A nanobody and its variants against a Methylobacterium protein

The starting design was a nanobody that sat across a helix, a strand and the neighbouring loops of a Methylobacterium protein of unassigned function, using all three CDRs and some framework. All structures and outcomes here were computed predictions, with nothing measured at the bench.

The target, possibly one domain of the protein: MAPSGPAAAICPHRFSRWAWSEGLRAGQTVALLVQDLGQAEAMRLGLVRLGLRVVCLDCAGRGQALADSLSQSDAALVVVDTNLADVYAGLMGRLASYPAVWWNGPGADYASLDLALAEQA

The starting nanobody: EVQLVESGGGLVQPGRSLTLSCAASGFAVRELIMGWYRQAPGKQRELVAAIVLGVTSYADSVKGRFTISRDNAKNSIYLQMNSLRPEDTALYYCAAFPLRRINNKLYWGQGTQVTVSS

Backbone model:
């Protein structure tokens, strides 16, 4: 049976190791703006193992409402799908504070989760 | 330690154009989320345009008139401002937010004045 082609599988263990290496520690919050539910769940599992709080942002959200959700999370870091870069760009100027940003999926050559997780292998 | 240096501001008549430049040092521009902000007298600083992973975003008040662009070789971003209006008068700032870093530091340039007046 052919798997879905658009989303790469996320290994929760590798994601945990990446998060730790980036300095995330228990009690901090990571926000996820990630469309694929399987990926988001794997990321959540990897993060909760480290005692991190996880906030899943509404990928259909936009503008001030989405910005408020991110700001209220007090996230230290946000993971953003590369194909939602236009959505994230719309939040610029609307955030109370600006978390670290990492890109999930193809199309990023810096702060790329695809590349960073491959290195954890 | 990102350093941002804006240039290109000045006094222009309504309907004219200006190009603002922002040269970055300390980081390659592809390692940053960058944007242009402005602050008019008596108003809060507002986003004008941003570039995020090569995708651009604009304030409604400038859509169709302003264009943000990035030049990796010159490690700079630009703001092309066409059809300028008196309400575009403001101090324009370049801003950068380094990607990936926890405990993010927001970097601002010192600003360049744009005055649109008859």
């Amino acid at each position: 049976m052919a798997p879905s082609g658009p989303a790469a599988a996320i290994c929760p263990h590798r994601f945990s190791r990446w998060a730790w290496s980036e300095g995330l520690r228990a009690g901090q919050t990571v926000a996820l703006l990630v469309q694929d539910l399987g990926q988001a769940e794997a990321m959540r599992l990897g993060l909760v193992r480290l005692g991190l709080r996880v906030v899943c942002l509404d990928c259909a959200g936009r503008g001030q409402a989405l910005a408020d959700s991110l700001s209220q999370s007090d996230a230290a870091l946000v993971v953003v799908d590369t194909n939602l870069a236009d959505v994230y760009a719309g939040l610029m100027g609307r955030l109370a504070s600006y978390p670290a940003v990492w890109w999930n999926g193809p199309g990023a050559d810096y702060a790329s989760l695809d590349l960073a997780l491959a290195e954890q292998a | 330690e990102v350093q941002l240096v804006e240039s290109g501001g000045g006094l222009v008549q309504p309907g004219r154009s200006l190009t603002l430049s922002c040269a970055a040092s300390g980081f390659a521009v592809r390692e940053l989320i960058m944007g242009w902000y402005r602050q008019a007298p008596g108003k809060q600083r507002e986003l004008v345009a941003a570039i995020v992973l090569g995708v651009t975003s604009y304030a409604d008040s400038v859509k169709g008139r302003f264009t943000i662009s990035r030049d990796n070789a010159k490690n700079s971003i630009y703001l092309q401002m066409n059809s300028l209006r008196p309400e575009d008068t403001a101090l324009y700032y370049c801003a950068a937010f380094p990607l990936r870093r926890i405990n993010n530091k927001l970097y601002w340039g010192q600003g360049t004045q744009v005055t649109v007046s008859s």

Binder Ile33, Leu47, Ala50 and Phe97 gathered around target Met92, while CDR2 lay against the target helix at Ala85, Asp86 and Ala89. CDR3 followed the target strand from Val101 to Trp103, and binder Arg100 formed a salt bridge with target Glu22. Each mutant was built on and compared with the template, the best design up to that point.

The first mutant combined Leu53 to Trp in CDR2 with Arg100 to Met in CDR3. It ranked about level, leaving the template unchanged. Trp53 kept the leucine's contacts and added target Asp109. Met100 lost the salt bridge but still lay against target Trp102, Tyr110 and Ala111, as a long, flexible side chain can. A new bridge from framework Arg70 to target Asp109 may have compensated.

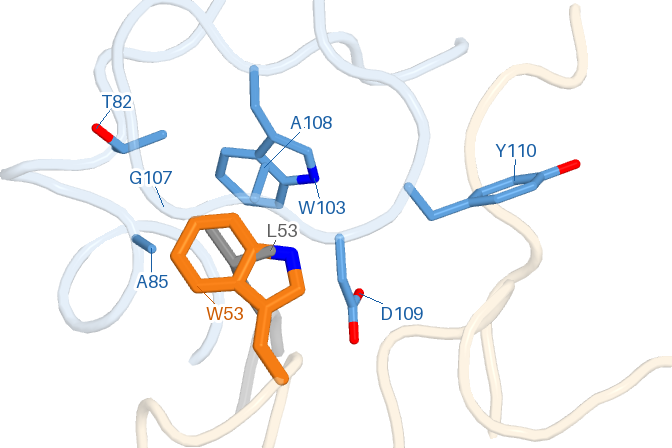
Leu53 to Trp, with the old side chain gray, the new one orange and target residues, including Trp103 and Asp109, blue. In every panel, a dashed line is a polar contact in that particular model; some don't hold up in repeat predictions, and the text doesn't count them.

Ile33 to Val in CDR1, with Val52 to Glu in CDR2, ranked lower. The shorter Val33 kept target Met92 but traded target Tyr88 and Val101 for Ala89. Glu52 left target Ala89 and stayed against Trp103, probably an uncomfortably nonpolar setting for a carboxylate.

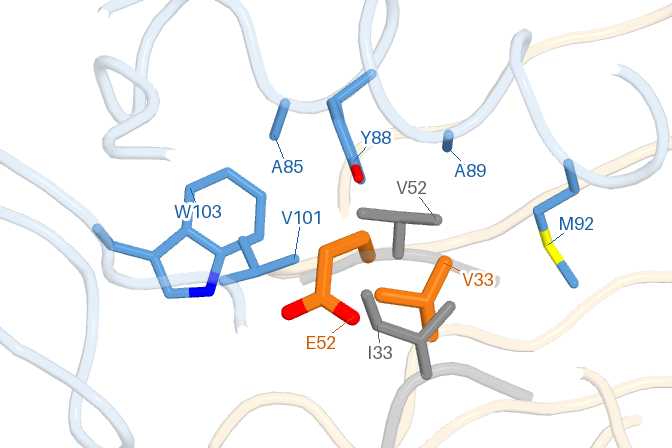
Val52 to Glu and Ile33 to Val near target Tyr88, Ala89, Met92 and Trp103.

Ile33 to Leu, Ala50 to Asp and Val52 to Phe were together predicted to be severely damaging. In CDR2, Asp50 left the hydrophobic target Met92 for Ala89. Leu33 lost target Val101, and the bulky Phe52 reached target Ala85, perhaps displacing binder Leu53, which lost target Thr82 and Ala85.

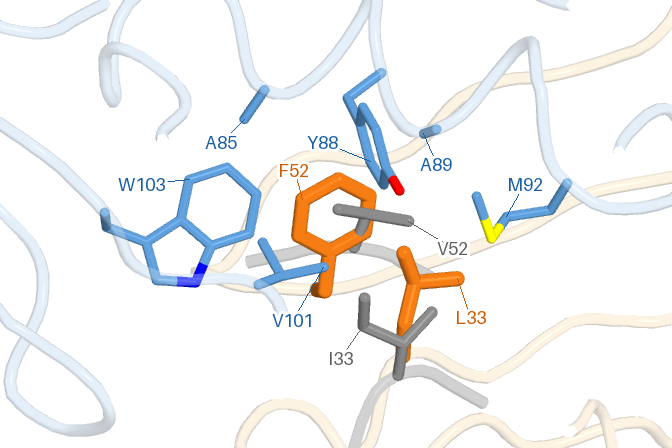
Val52 to Phe and Ile33 to Leu near target Ala85, Met92 and Trp103.

The modelled interface deteriorated with Glu31 to His, Leu53 to Glu and Ile102 to Thr, one swap in each CDR. His31 stayed on target Tyr110. Glu53 gave up target Thr82 and Ala85 and brought its negative charge near target Asp109, a likely repulsion. Thr102 shifted from target Gly23 and Leu24 to Pro99 and Ala100.

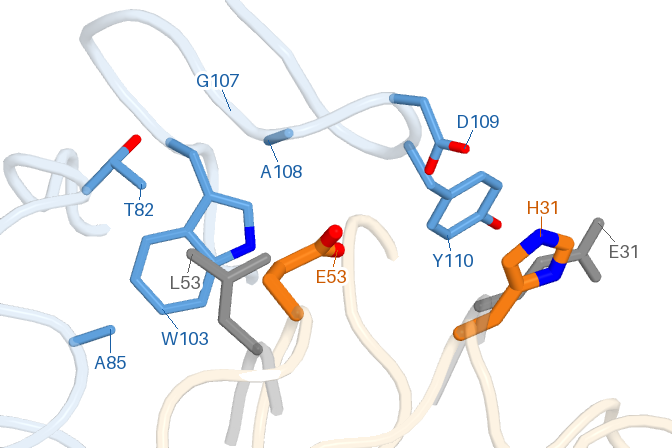
Leu53 to Glu and Glu31 to His beside target Trp103, Asp109 and Tyr110.

Pairing Glu31 to Asp with Ile102 to Thr was expected to reduce affinity. Asp31 still met target Tyr110, but the smaller, more polar Thr102 let go of target Gly23 and Leu24 and found no stable partner. Lost hydrophobic packing is a plausible cost, although neither swap was tested alone.

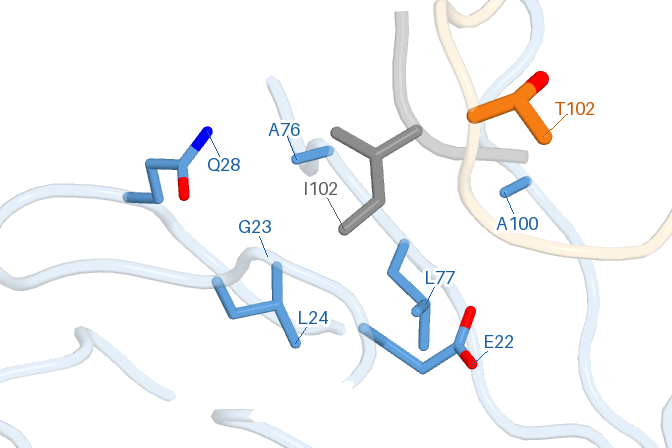
Ile102 to Thr, shown with target Gly23, Leu24 and Ala76.

The mutant carrying Glu31 to Trp and, in CDR2, Ser57 to Phe ranked lower. Trp31 made a backbone hydrogen bond to target Tyr110, and position 57 moved along the target helix from Ala89 to Ala85 and Asp86. Binder Leu32 took over target Val101 and Trp103 from binder Leu99, suggesting that the nanobody had shifted to accommodate the rings.

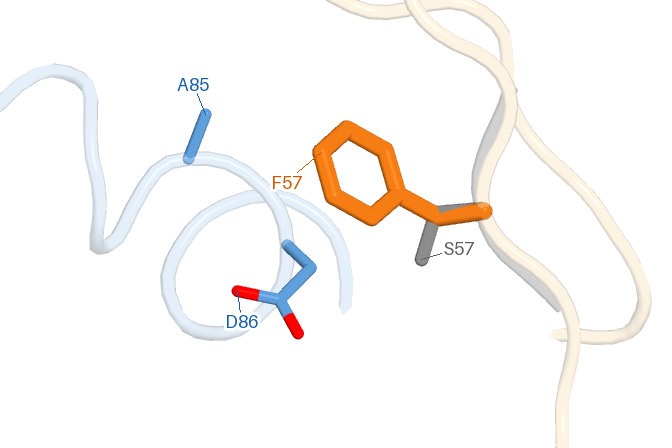
Ser57 to Phe beside target Ala85 and Asp86, with the old binder laid onto the new pose.

With Val52 to Tyr, Leu53 to Tyr and Arg100 to Ile, the modelled interface deteriorated sharply. Tyr52 gained hydrogen bonds to the backbone of target Ala85 and Ala89, but Tyr53 retained only target Trp103. The branched, uncharged Ile100 lost target Glu22 and Ala111, and the backbone bond to target Val101 passed to binder Leu99. The new bonds apparently could not offset the losses.

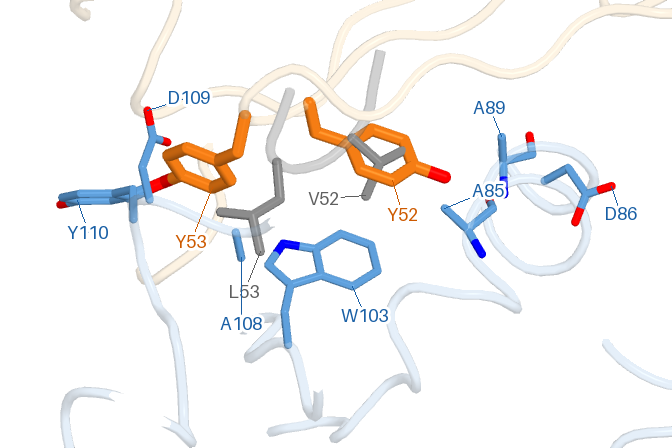
Leu53 to Tyr and Val52 to Tyr near target Ala85, Ala89 and Trp103, with the old binder laid onto the new pose.

Ile33 to Tyr, Ser57 to Tyr and Arg100 to Leu were predicted to be damaging as a set. Tyr33 hydrogen-bonded to the target backbone at Tyr88, Ala89 and Met92, and Tyr57 added target Gly90. Leu100 preserved the arginine's packing but lost its salt bridge and backbone bond, which may have outweighed those gains.

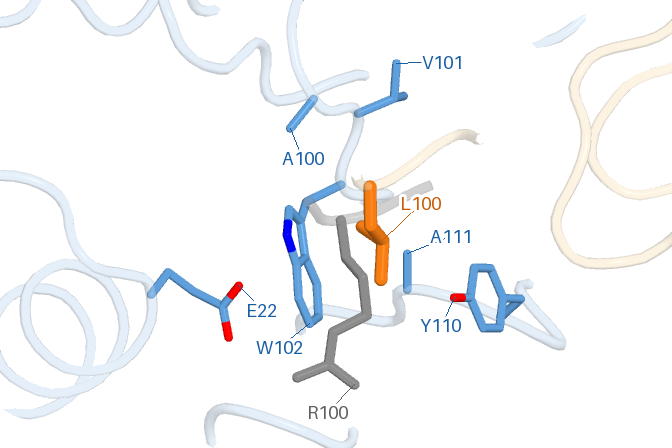
Arg100 to Leu among target Glu22, Trp102 and Tyr110.

Ile33 to Phe, with Arg101 to Thr and Asn104 to Gly in CDR3, ranked higher, and all three swaps entered the template. Phe33 exchanged target Val101 for Ala89 while keeping Tyr88 and Met92, a hydrophobic patch suited to an aromatic ring. Binder Leu99 gained a backbone bond to target Val101. Positions 101 and 104 only grazed the target before and after, but may have contributed through loop shape.

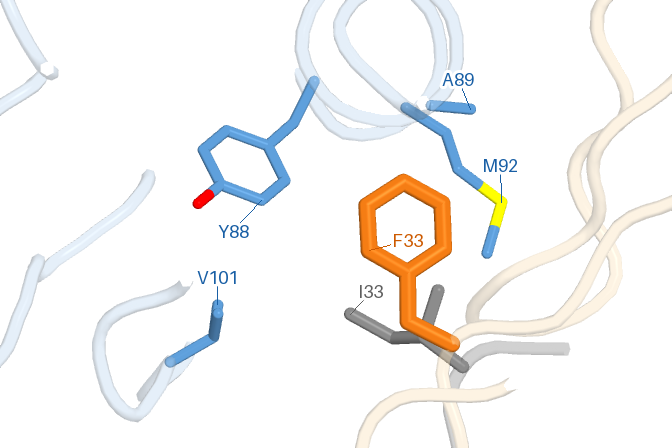
Ile33 to Phe beside target Tyr88, Ala89, Met92 and Val101.

Phe33 to Leu with Leu99 to Tyr in CDR3 was expected to reduce affinity. Leu33 lost target Ala89, whereas Tyr99 kept the backbone bond and packing of the leucine and added target Trp103. These contacts did not clearly explain the decline.

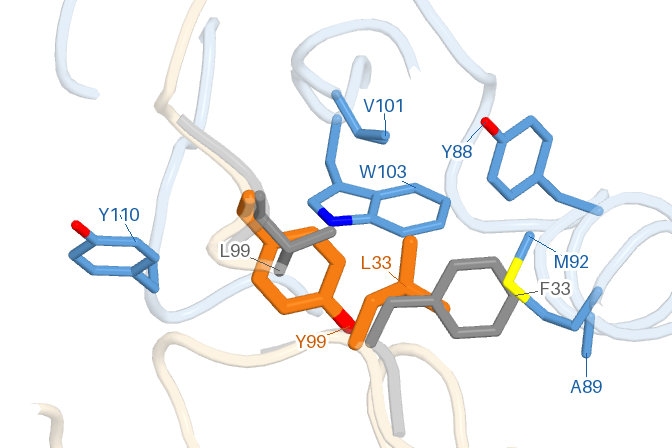
Leu99 to Tyr and Phe33 to Leu near target Met92, Val101, Trp103 and Tyr110.

Glu31 to Asp and Gly35 to Met in CDR1, plus Val55 to Leu in CDR2, ranked far lower. Asp31 remained on target Tyr110. Met35 pressed against target Met92 while binder Leu47 and Ala50 lost it, as though the new side chain had crowded them out. Leu55 only brushed the helix where valine had rested on target Ala85 and Asp86.

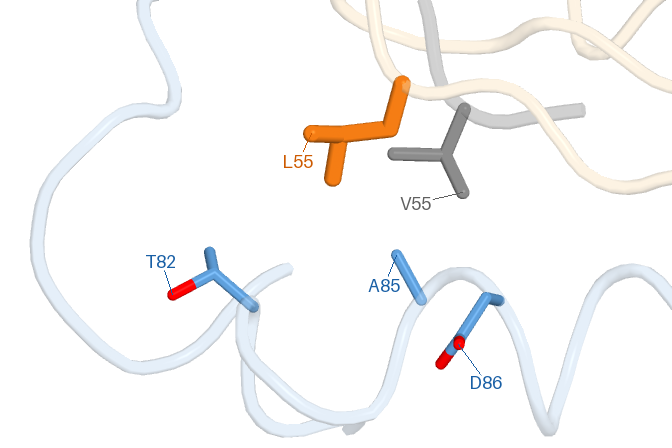
Val55 to Leu near target Thr82, Ala85 and Asp86.

The combination of Phe33 to Leu and Gly104 to Ile was predicted to be tolerated, with no real change, and was not carried forward. Leu33 again lost target Ala89, but binder Ala50 picked it up. Ile104, like the glycine, scarcely reached target Tyr98. In this setting the ring at position 33 seemed dispensable.

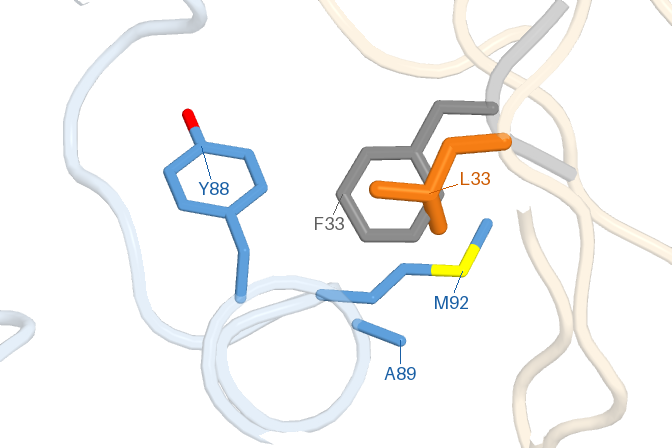
Phe33 to Leu beside target Tyr88, Ala89 and Met92.

Ser57 to Pro with Arg100 to Tyr was expected to reduce affinity greatly. Tyr100 held only target Tyr110, losing target Glu22, Trp102 and Ala111. Pro57 stayed on target Ala89, though its rigid backbone may have disturbed CDR2, since binder Leu47 and Ala50 came away from target Met92.

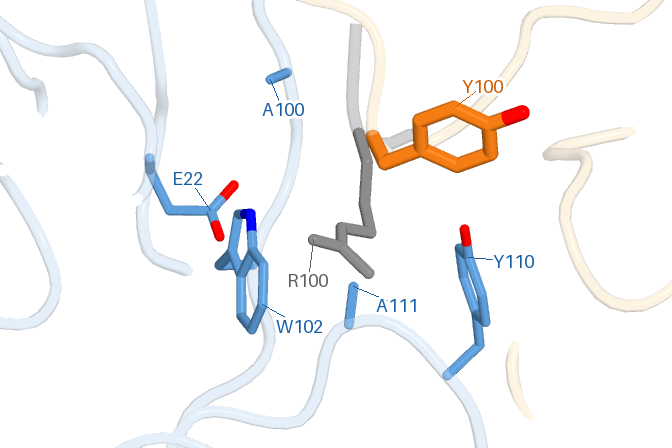
Arg100 to Tyr, shown with target Glu22, Trp102, Tyr110 and Ala111.

Met34 to Phe in CDR1, Val52 to Ile and Phe97 to Pro in CDR3 ranked far below the template. Ile52 kept the valine's partners, and position 34 had little contact to lose. Pro97 gave up target Tyr98, Pro99 and Ala100, and may also have distorted the base of CDR3.

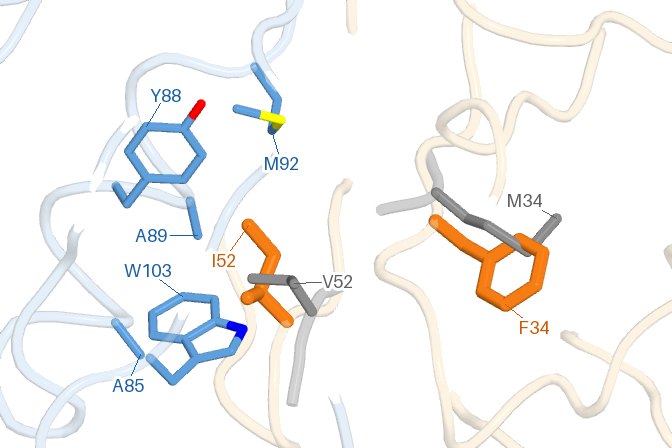
Val52 to Ile and Met34 to Phe, shown with target Ala89, Met92 and Trp103.

With Phe97 to Val and Leu106 to Asp, both in CDR3, the modelled interface improved, and this mutant became the template. Val97 kept only target Tyr98. Asp106 withdrew from that tyrosine, and binder Phe33 now reached it. Removing bulk may have let the tyrosine settle against CDR1, though neither swap can take the credit alone.

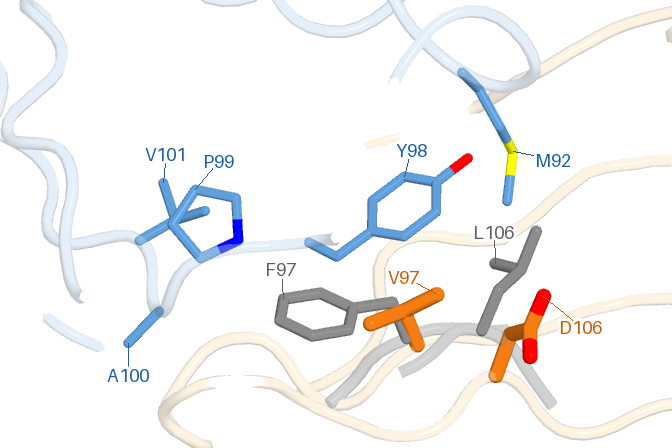
Phe97 to Val and Leu106 to Asp near target Tyr98, Pro99 and Ala100.

The neighbouring CDR3 swaps Asn103 to Arg and Gly104 to Ile were predicted to be damaging. Arg103 lost the asparagine's faint contacts. In this template Gly104 made a backbone hydrogen bond with target Tyr98, which Ile104 did not keep. That may explain why the same isoleucine was tolerated earlier, when there was no such bond to lose.

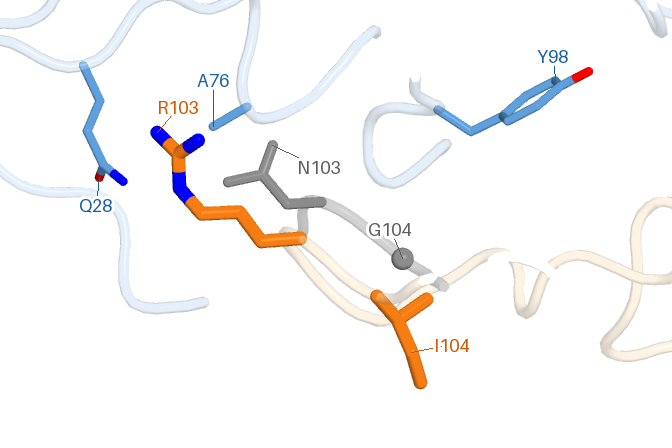
Gly104 to Ile and Asn103 to Arg near target Gln28, Ala76 and Tyr98.

Leu53 to Asn with Val55 to Ala in CDR2 was expected to enhance affinity, and both joined the template. Asn53 gave up target Ala85 and Ala108, kept Trp103 and hydrogen-bonded to the backbone of target Asp109. A neutral amide probably suited this acidic edge, while Ala55 covered target Ala85 and Asp86 with less bulk than valine.

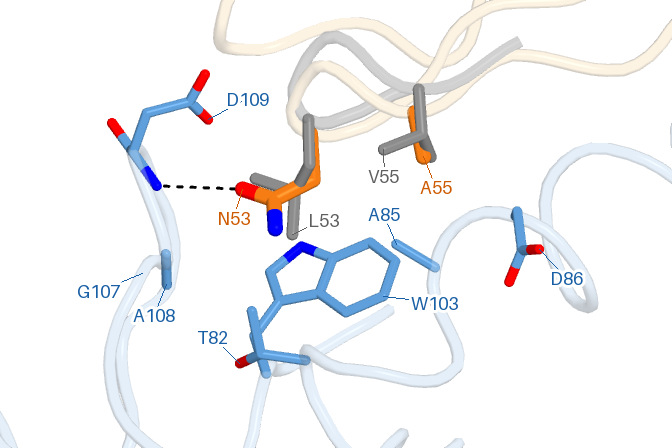
Leu53 to Asn and Val55 to Ala beside target Ala85, Asp86, Trp103 and Asp109.

Asn53 to Ser together with Arg100 to Tyr ranked lower. Ser53 still touched target Trp103 but seemed too short for the bond to target Asp109. Tyr100 again kept only target Tyr110, so either swap could have been costly.

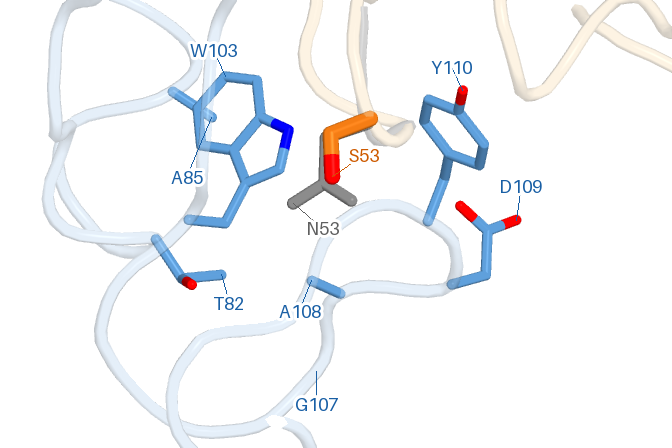
Asn53 to Ser near target Trp103, Ala108 and Asp109.

After Ala55 to Gln and Gly104 to Tyr, the modelled interface deteriorated badly. Gln55 left the helix to bond with the backbone of target Pro106, and binder Asn53 lost its bond to target Asp109. Tyr104 traded the backbone bond with target Tyr98 for contact with target Ser97. The larger residues appeared to unseat both loops.

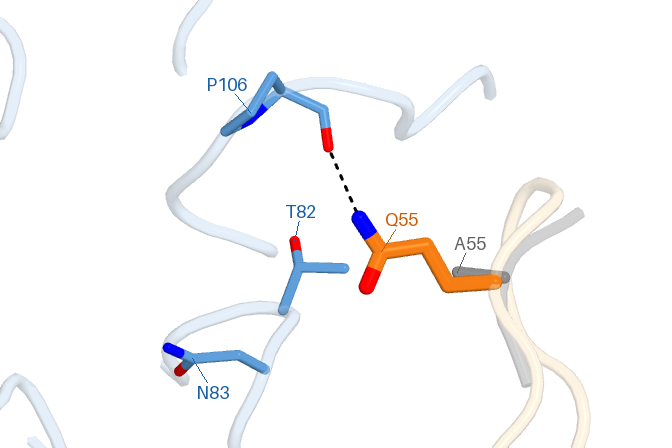
Ala55 to Gln near target Thr82, Asn83 and Pro106, with the old binder laid onto the new pose.

The best design ranked far higher than the start and had a confidently predicted interface. It carried Ile33 to Phe, Leu53 to Asn, Val55 to Ala, Phe97 to Val, Arg101 to Thr, Asn104 to Gly and Leu106 to Asp.

Its sequence: EVQLVESGGGLVQPGRSLTLSCAASGFAVRELFMGWYRQAPGKQRELVAAIVNGATSYADSVKGRFTISRDNAKNSIYLQMNSLRPEDTALYYCAAVPLRTINGKDYWGQGTQVTVSS

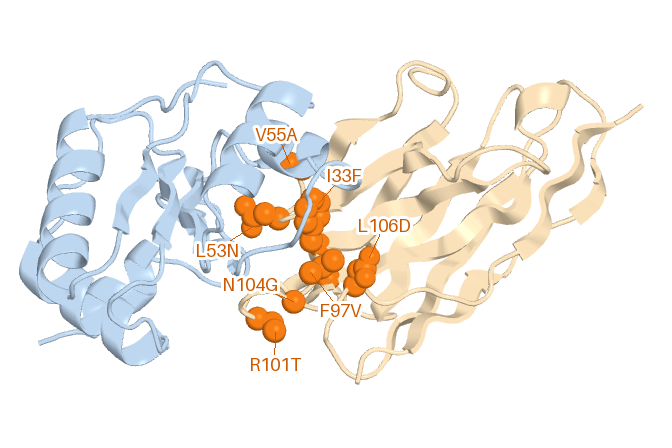
The final complex, with the target pale blue, the binder pale orange and side chains that differ from the start as orange spheres.

Although the swaps always came in groups, the predictions favored a hydrophobic cradle for target Met92, built from binder Phe33, Tyr37, Leu47 and Ala50, with a modest Val97 beside target Tyr98. Along the helix they favored compact residues at binder positions 52, 55 and 57, with Asn53 bonding to the backbone of target Asp109 and binder Arg70 pairing with its charge. In CDR3 they favored backbone bonds from Leu99 to target Val101 and from Gly104 to target Tyr98, a hydrophobic residue at 102, and a long, flexible side chain at 100, preferably arginine, lying over target Trp102 and Tyr110 and reaching Glu22. They went against mutants with acids at binder positions 50, 52 or 53, added bulk at 35, 52, 55 or 57, proline at 57 or 97, or a branched or aromatic residue at 100.